# Minibinder substitutions against a beta-lactamase hydrolase-like protein

The target is a beta-lactamase hydrolase-like protein from Pseudoalteromonadaceae.

Target sequence: MNKFIQLACAALLSFSALAAQTAATKLDILNLKAQSEHVLTSGQPSQTDFAKLKQLGVKNIINLRGDNETNWSEQELVTELGMNYYHIPVQSKADITIENATKLQALLNEHQQQTTLLHCASSNRVGALVALYNAITLKKPVDEAVEIGKQWGLKSLEGVVRSKVNEEVGQP

Starting binder: SFAEAQKEQVEEQAAAGTVSLAKIIEAAYDEAKDFFSDDDEELLEFLDFVLDFFKKKYPDDPDVKKALKELKKKAEKRRKKLKQ

The two are predicted to dock like this:
């Protein structure tokens, strides 16, 4: 194979992976962001959005919404499209826990070679669990952990996160 | 508070212009439904805020009108459950 064909193939593969992830961030899904080469975060995709996500190379869907939130099955839709479906229900502030944050991180680590979409209603819960893991497990200062959580979608749940970190770490 | 932070989030999302207003209204309901489920009065107060904010600021947007009509139906259904 000549040098020009080899260089073009390598460049196309590199641009194709980045372009697919960049294009995913342009879909009309609330708070859709690429957090890394293989992790996308967002609010709730529509039923038609899941087909678009499959076409863009998404392999895994992690849903943090509680049970019985729709009159249709996200699990059935996602699996019919040929993607893997994982559910960590965060139904209330009480479910914003280090246990659920650890489950989430374990799933992300398990699938770090495949493109994964991680979502809830607005990505708030995504950011909350990420902040909690960084503050409690990785032992980062709470302000740093909250800023990381905000990059992942944390907004209106910031106060809940700060309260939970304070309870876990305690006060002098 | 969470309720005040949620109102601010909705206002910021609408001002940013990065996603359709109808999607913002839909997501506001979904998140509020998930997190105000133990306090129906607080949920309904938040939904009234969303209805008033978008009706006042975007009165002639047909997609907003449609989304608010659906939100109003969901709020009325929730009020009937509260009275039972």
């Amino acid at each position: 194979m000549n040098k020009f064909i080899q260089l073009a193939c390598a460049a196309l593969l590199s641009f194709s992976a980045l372009a697919a992830q960049t294009a995913a961030t342009k879909l009309d899904i609330l708070n859709l962001k690429a957090q890394s080469e293989h992790v996308l975060t967002s609010g709730q995709p529509s039923q038609t959005d899941f087909a678009k996500l499959k076409q863009l190379g998404v392999k895994n869907i992690i849903n943090l919404r509680g049970d019985n939130e729709t009159n249709w099955s996200e699990q059935e839709l996602v699996t019919e499209l040929g993607m893997n479906y994982y559910h960590i229900p965060v139904q209330s502030k009480a479910d914003i826990t280090i246990e659920n944050a650890t489950k989430l991180q374990a799933l992300l680590n398990e699938h770090q070679q495949q493109t994964t979409l991680l979502h809830c209603a607005s990505s708030n819960r995504v950011g909350a669990l990420v902040a909690l893991y960084n503050a409690i497990t990785l032992k980062k200062p709470v302000d740093e952990a909250v800023e990381i959580g905000k990059q992942w979608g944390l907004k209106s749940l910031e106060g809940v996160v700060r309260s939970k970190v304070n309870e876990e770490v305690g006060q002098p | 508070s969470f309720a005040e932070a949620q109102k601010e989030q909705v206002e910021e999302q609408a001002a940013a212009g990065t996603v359709s207003l109808a999607k913002i209204i839909e997501a506001a309901y979904d998140e509020a439904k998930d997190f105000f489920s133990d306090d129906d009065e607080e949920l309904l107060e938040f939904l009234d805020f969303v209805l008033d904010f978008f009706k006042k600021k975007y009165p002639d947007d047909p997609d907003v009108k449609k989304a608010l009509k659906e939100l109003k139906k969901k709020a009325e259904k929730r009020r009937k459950k509260l009275k039972q």

All structures and effects on binding described here are predicted by computation, and none has been measured.

## Helix 1 beside the target's L30 and K155

Trial 1 makes the binder substitution Q13→V, and predicted affinity falls relative to the starting design, our first reference. Q13, in helix 1, rests against the target's L30. Valine might seem a natural partner for leucine, but it is shorter than glutamine and may not reach. The variant cannot be placed reliably on the target, so this is only an inference.

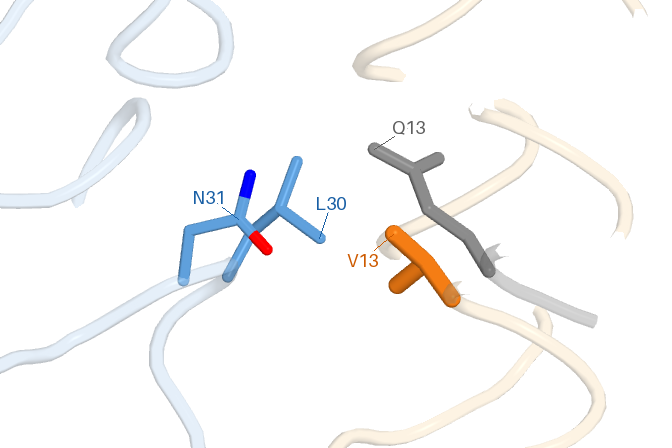
Q13→V near the target's L30 and N31, with the old side chain in gray, the new one in orange and target residues in blue. In every panel, a dashed line is a polar contact in that particular model; the discussion ignores those that don't recur across predictions.

In trial 2, E12→R brings a predicted loss. The binder's E12 forms a salt bridge with the target's K155, and arginine would turn that attraction into repulsion. The charge reversal is the likely cause, although the new complex is too uncertain to show it.

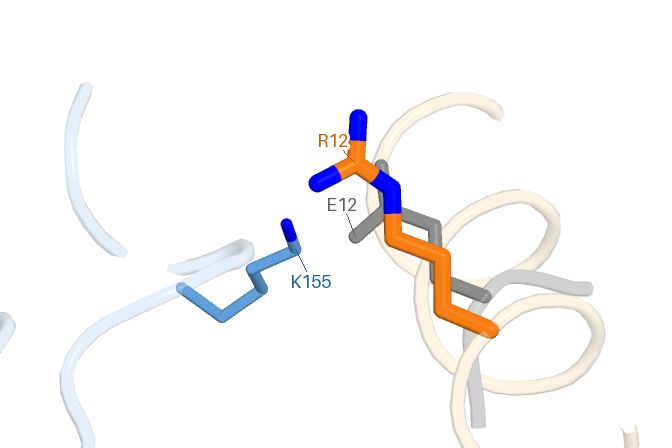
E12→R beside the target's K155.

## The contact faces of both helices

Trial 3 introduces E31→N/D34→Y in helix 2, and predicted binding is greatly reduced. The binder's E31 hydrogen-bonds to the target's S122 and N124, while D34 pairs with the target's R65 and R125 but also lies against the like-charged E69. Asparagine may be too short to keep the hydrogen bonds, and tyrosine replaces a small charged group with a bulky ring. No dependable binding mode emerges, and the loss cannot be assigned to either substitution alone.

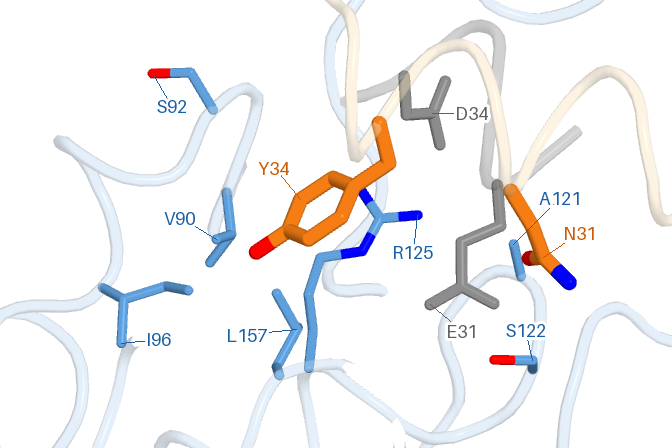
E31→N/D34→Y laid onto the reference pose, with target residues including S92, A121, S122 and R125.

With A27→L, trial 4 gives a large predicted loss. The methyl group of A27, on helix 2, sits against the target's L30. The variant's position on the target is unresolved, but a plausible reading is that the helix approaches too closely here to accommodate a leucine.

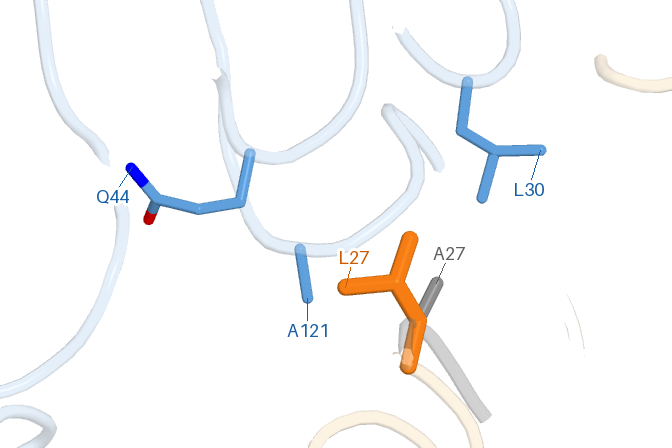
A27→L laid onto the reference pose, near the target's L30, Q44 and A121.

Trial 5 is F2→Q, and predicted affinity falls sharply. At the start of helix 1, the F2 ring lies against the target's S156 and L157. A polar amide is a poor replacement for a ring covering a leucine, which may be why the variant finds no convincing placement.

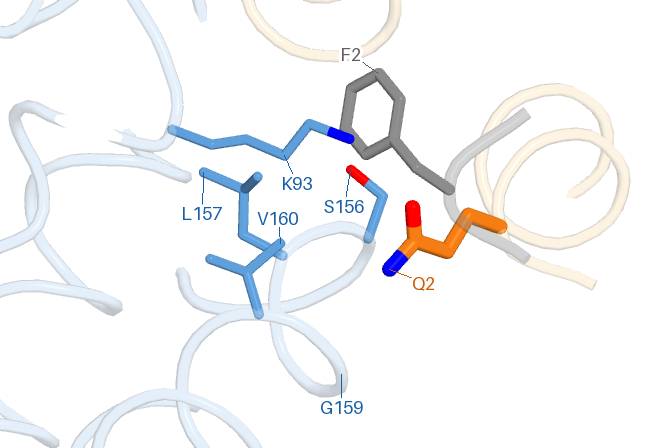
F2→Q among the target's K93, S156, L157 and V160.

For Q6→M, in trial 6, predicted affinity rises sharply. Q6, one helical turn from F2, both touches and hydrogen-bonds to the target's S156. Methionine keeps the contact and gives up the hydrogen bond, and the binder's A27 also eases away from the target's L30. These changes do not by themselves explain so large a predicted gain. Perhaps a flexible, nonpolar side chain is easier to bury here than an amide, which must shed its water. M6 is carried forward in the new reference.

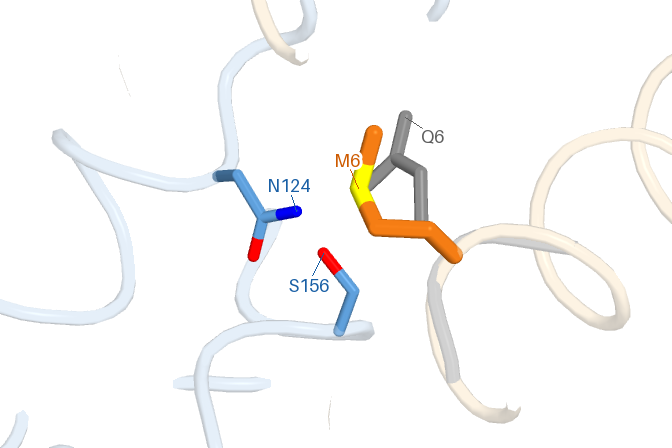
Q6→M beside the target's N124 and S156.

Trial 7 tests F35→E, and the result is a large predicted loss. F35, on helix 2, nestles among the target's S92, K93, R125 and L157. Those basic residues might appear to invite a glutamate, but lysine and arginine also have long hydrocarbon stems that suit an aromatic ring. Losing that packing and placing a charge next to L157 is probably costly, though there is no trustworthy model of the new contacts.

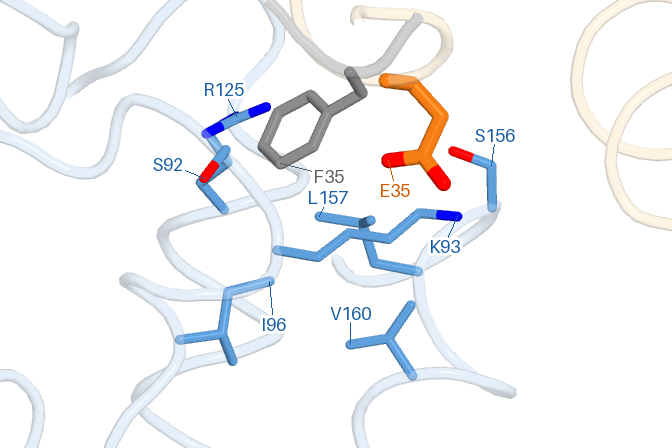
F35→E at the site formed by the target's S92, K93, I96, R125 and L157.

## The connecting loop and the target's D28

In trial 8, V19→I/S20→N reduces predicted binding. Both positions lie in the loop between helices 1 and 2. I19 meets the target's D28, I29 and L30 just as valine does. S20, however, hydrogen-bonds to D28 through both its backbone and its side chain, whereas N20 only grazes it. The binder's Q13 also loses its contact with the target's L30. The missing hydrogen bonds are the likeliest explanation, but the two substitutions are not tested separately.

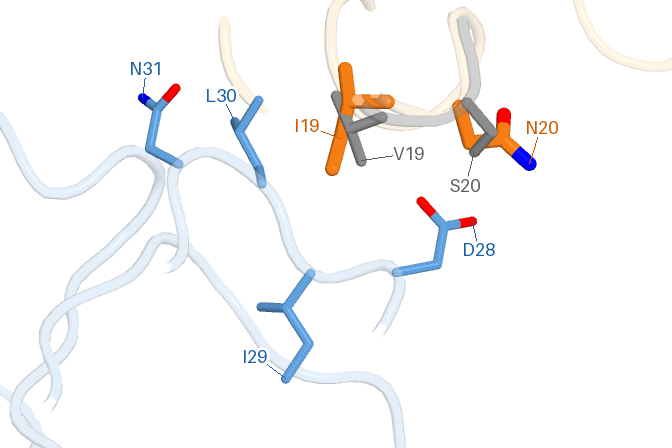
V19→I/S20→N along the target's D28, I29, L30 and N31.

## Helix 2 and the neighbouring F2 site

Trial 9 makes K33→H, and predicted affinity falls. The binder's K33 sits near the target's R65, an apparently unfavorable pairing of positive charges. Histidine removes it and makes no lasting contact of its own, while the binder's D34 gains a salt bridge to R65 and closer packing against R125. All of that looks helpful, so the contacts do not account for the outcome.

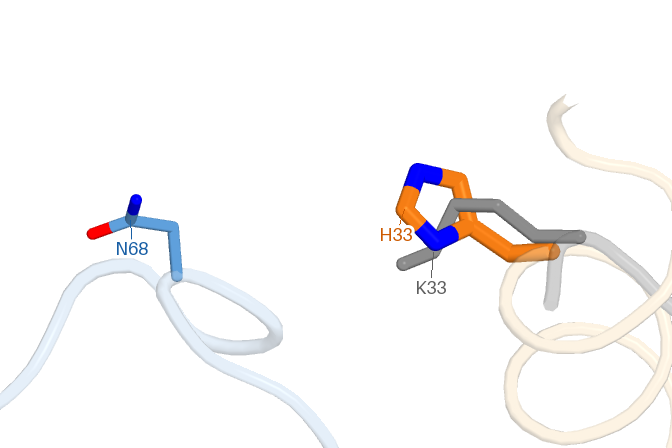
K33→H near the target's N68.

F2→S, in trial 10, greatly reduces predicted binding. In the current reference the F2 ring reaches the target's K93 as well as S156 and L157. Serine is far too small to cover that surface, and the variant has no well-defined place on the target. Together with the glutamine result, this suggests a need for a sizeable hydrophobic side chain.

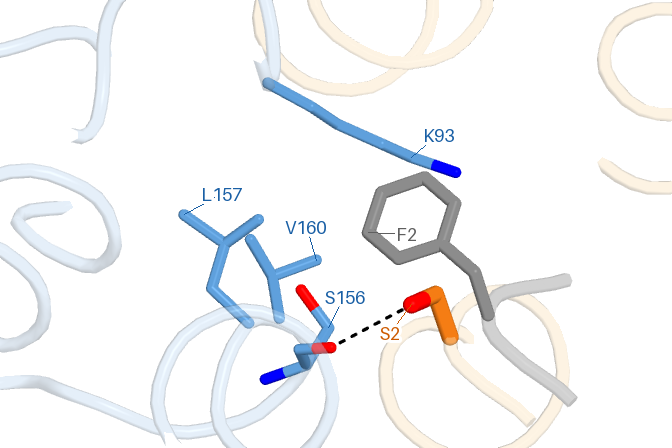
F2→S near the target's K93, S156, L157 and V160.

Trial 11, F35→W, produces a large predicted loss. Tryptophan keeps the contacts with the target's S92, K93 and L157, but trades R125 for I96. The rest of the interface adjusts too. On helix 2, A27 now touches the target's L30, E31 touches A121, and K33 hydrogen-bonds to the backbone of E69. Meanwhile the binder's F2, M6 and V19 lose the target's K93, S156 and I29, respectively. The larger ring seems to reseat the binder at the expense of helix 1 and the loop, so being aromatic is not enough at this site.

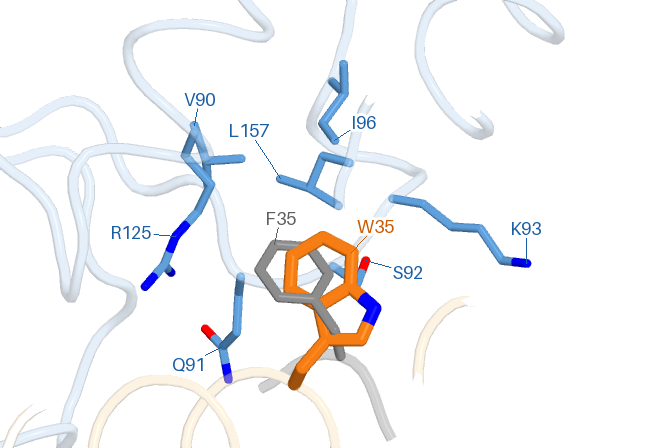
F35→W among the target's S92, K93, I96, R125 and L157.

Trial 12 combines A27→V/D34→E, and predicted binding is reduced. Valine presses against the target's L30, A121 and S122, where alanine only skims the first two. E34 loses the aspartate's salt bridge to the target's R125 and lies against the negatively charged E69. Elsewhere, the binder's V19 loses the target's I29, and K23 loses both its salt bridge to D49 and its hydrogen bond to the D28 backbone. Valine may be propping the helix away from the surface, which would fit the leucine result, but the charge repulsion at position 34 could equally be responsible.

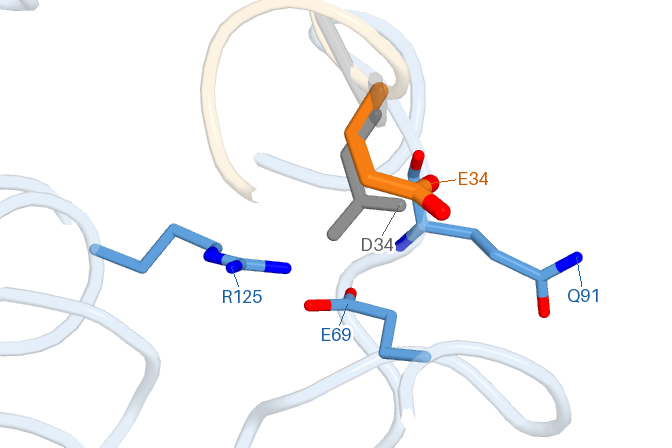
D34→E near the target's E69, Q91 and R125.

In trial 13, D34→T alone yields a predicted gain. The salt bridge to the target's R125 disappears, and threonine instead hydrogen-bonds to E69 and rests against Q91. With both acidic and basic target residues close by, an aspartate is probably a mixed blessing, whereas a neutral hydroxyl can make a partner of E69. T34 joins M6 in the reference.

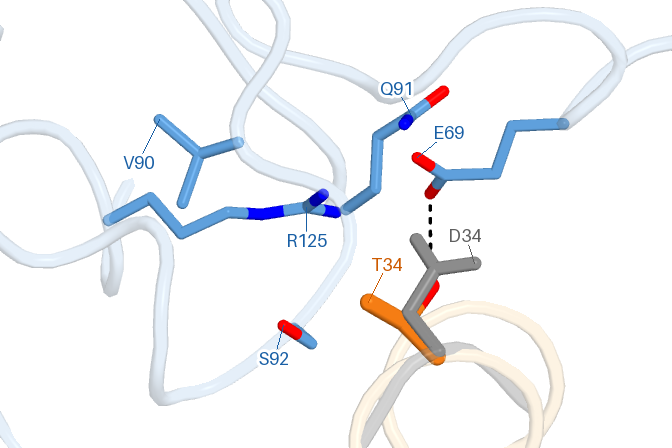
D34→T among the target's E69, Q91, S92 and R125.

Trial 14 tries F2→W, and predicted affinity falls. Where phenylalanine spans the target's K93, S156 and L157, tryptophan retains only S156. The predicted loss is milder than those for glutamine and serine, which is consistent with a site that prefers a hydrophobic ring but fits phenylalanine's shape better.

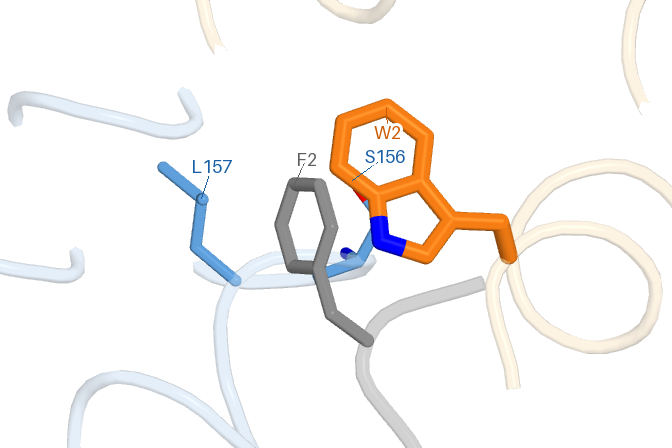
F2→W beside the target's S156 and L157, with the reference binder laid onto the variant's pose.

## Around the target's L30 and E69

With A3→L/Q13→F in trial 15, predicted binding is improved. Position 3 of the binder makes no persistent target contact as either alanine or leucine. F13 keeps the glutamine's contact with the target's L30 and extends to N31, S122 and K155. A broad ring spanning this surface would explain the predicted gain, and agrees with the idea that valine is too short. Still, an indirect contribution from L3, perhaps by stabilizing helix 1, cannot be excluded. Both substitutions pass into the reference.

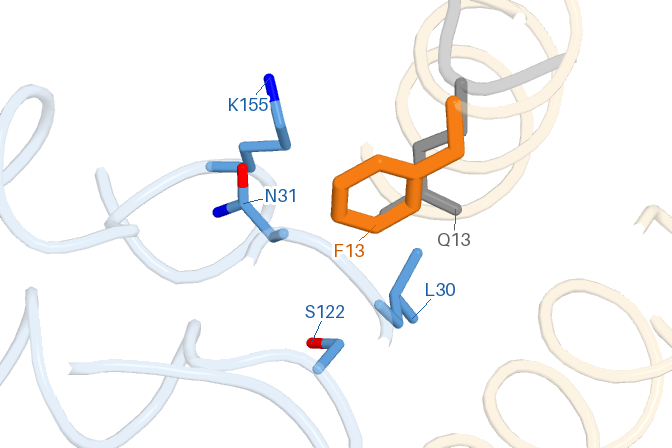
Q13→F among the target's L30, N31, S122 and K155.

Trial 16 makes T34→D/D39→N, for a predicted loss. Aspartate restores the salt bridge to the target's R125, but gives up the hydrogen bond to E69 and the contact with Q91, and puts a negative charge near E69 again. Position 39, in a binder loop, has no regular target contact before or after. Its effect is not isolated, but the outcome agrees with the preference for threonine seen in trial 13.

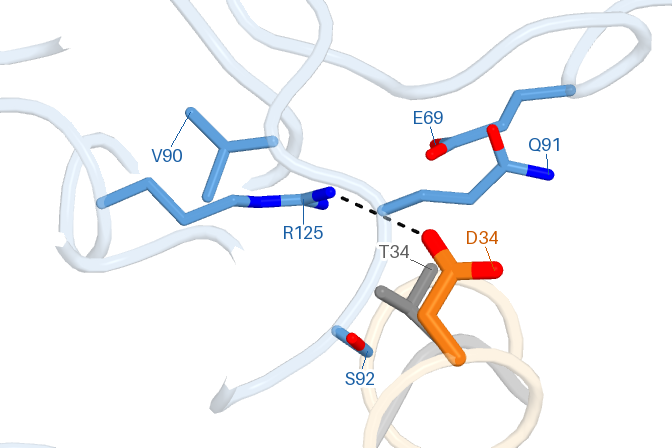
T34→D near the target's E69, Q91, S92 and R125.

In trial 17, I24→W makes predicted affinity fall steeply. I24, on helix 2, only brushes the target's L30, and tryptophan makes fuller contact with it. However, the binder's F13 loses the target's N31 and S122, and V19 loses D28. The bulky ring probably crowds a region that these residues already occupy.

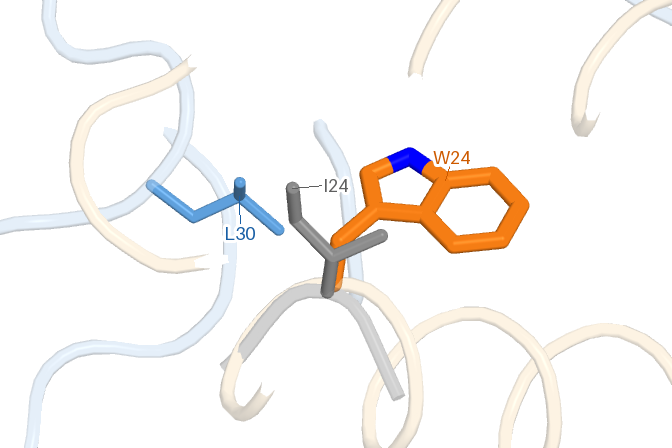
I24→W beside the target's L30.

## The complete interface

The best design overall is the one from trial 15, carrying A3→L/Q6→M/Q13→F/D34→T. It shows a large predicted gain over the starting binder, and its interface is modelled with confidence.

Final binder: SFLEAMKEQVEEFAAAGTVSLAKIIEAAYDEAKTFFSDDDEELLEFLDFVLDFFKKKYPDDPDVKKALKELKKKAEKRRKKLKQ

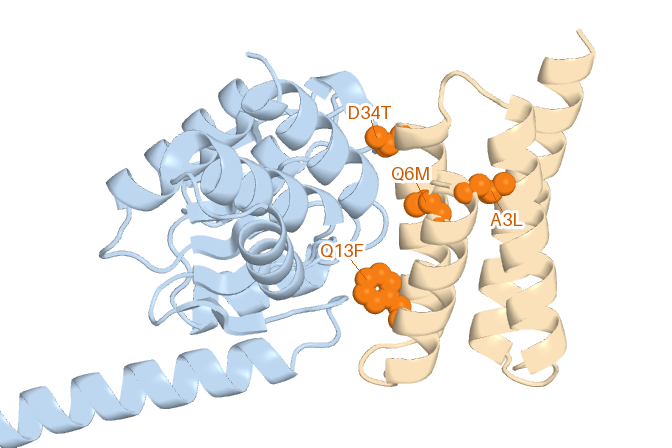
The final complex, with the target in pale blue, the binder in pale orange and the side chains that differ from the start as orange spheres.

The predictions favor a binder that brings phenylalanines at positions 2 and 35 against the target's K93 and L157. Polar replacements and the larger tryptophan are disfavored at both. Along helix 1, they favor methionine at position 6 against the target's S156, and an acidic residue at position 12 facing K155. Phenylalanine at position 13 suits the surface from the target's L30 to K155, with the caveat that it is tested only alongside L3. The binder's Q9, never varied, hydrogen-bonds to the target's N124 and S156.

In the loop, the favored pair is V19 and S20, with the serine hydrogen-bonded to the target's D28. On helix 2, the predictions favor a small alanine at position 27, isoleucine over tryptophan at 24, lysine over histidine at 33, and a neutral threonine at 34 beside the target's E69. The best design also keeps the salt bridges from the binder's K23 and D30 to the target's D49 and R65, and the hydrogen bonds from E31 to S122 and N124, though none of these is tested alone.

The predictions argue against a positive charge facing the target's K155, a negative charge beside its E69, and extra bulk that wins a local contact while loosening the neighbouring ones.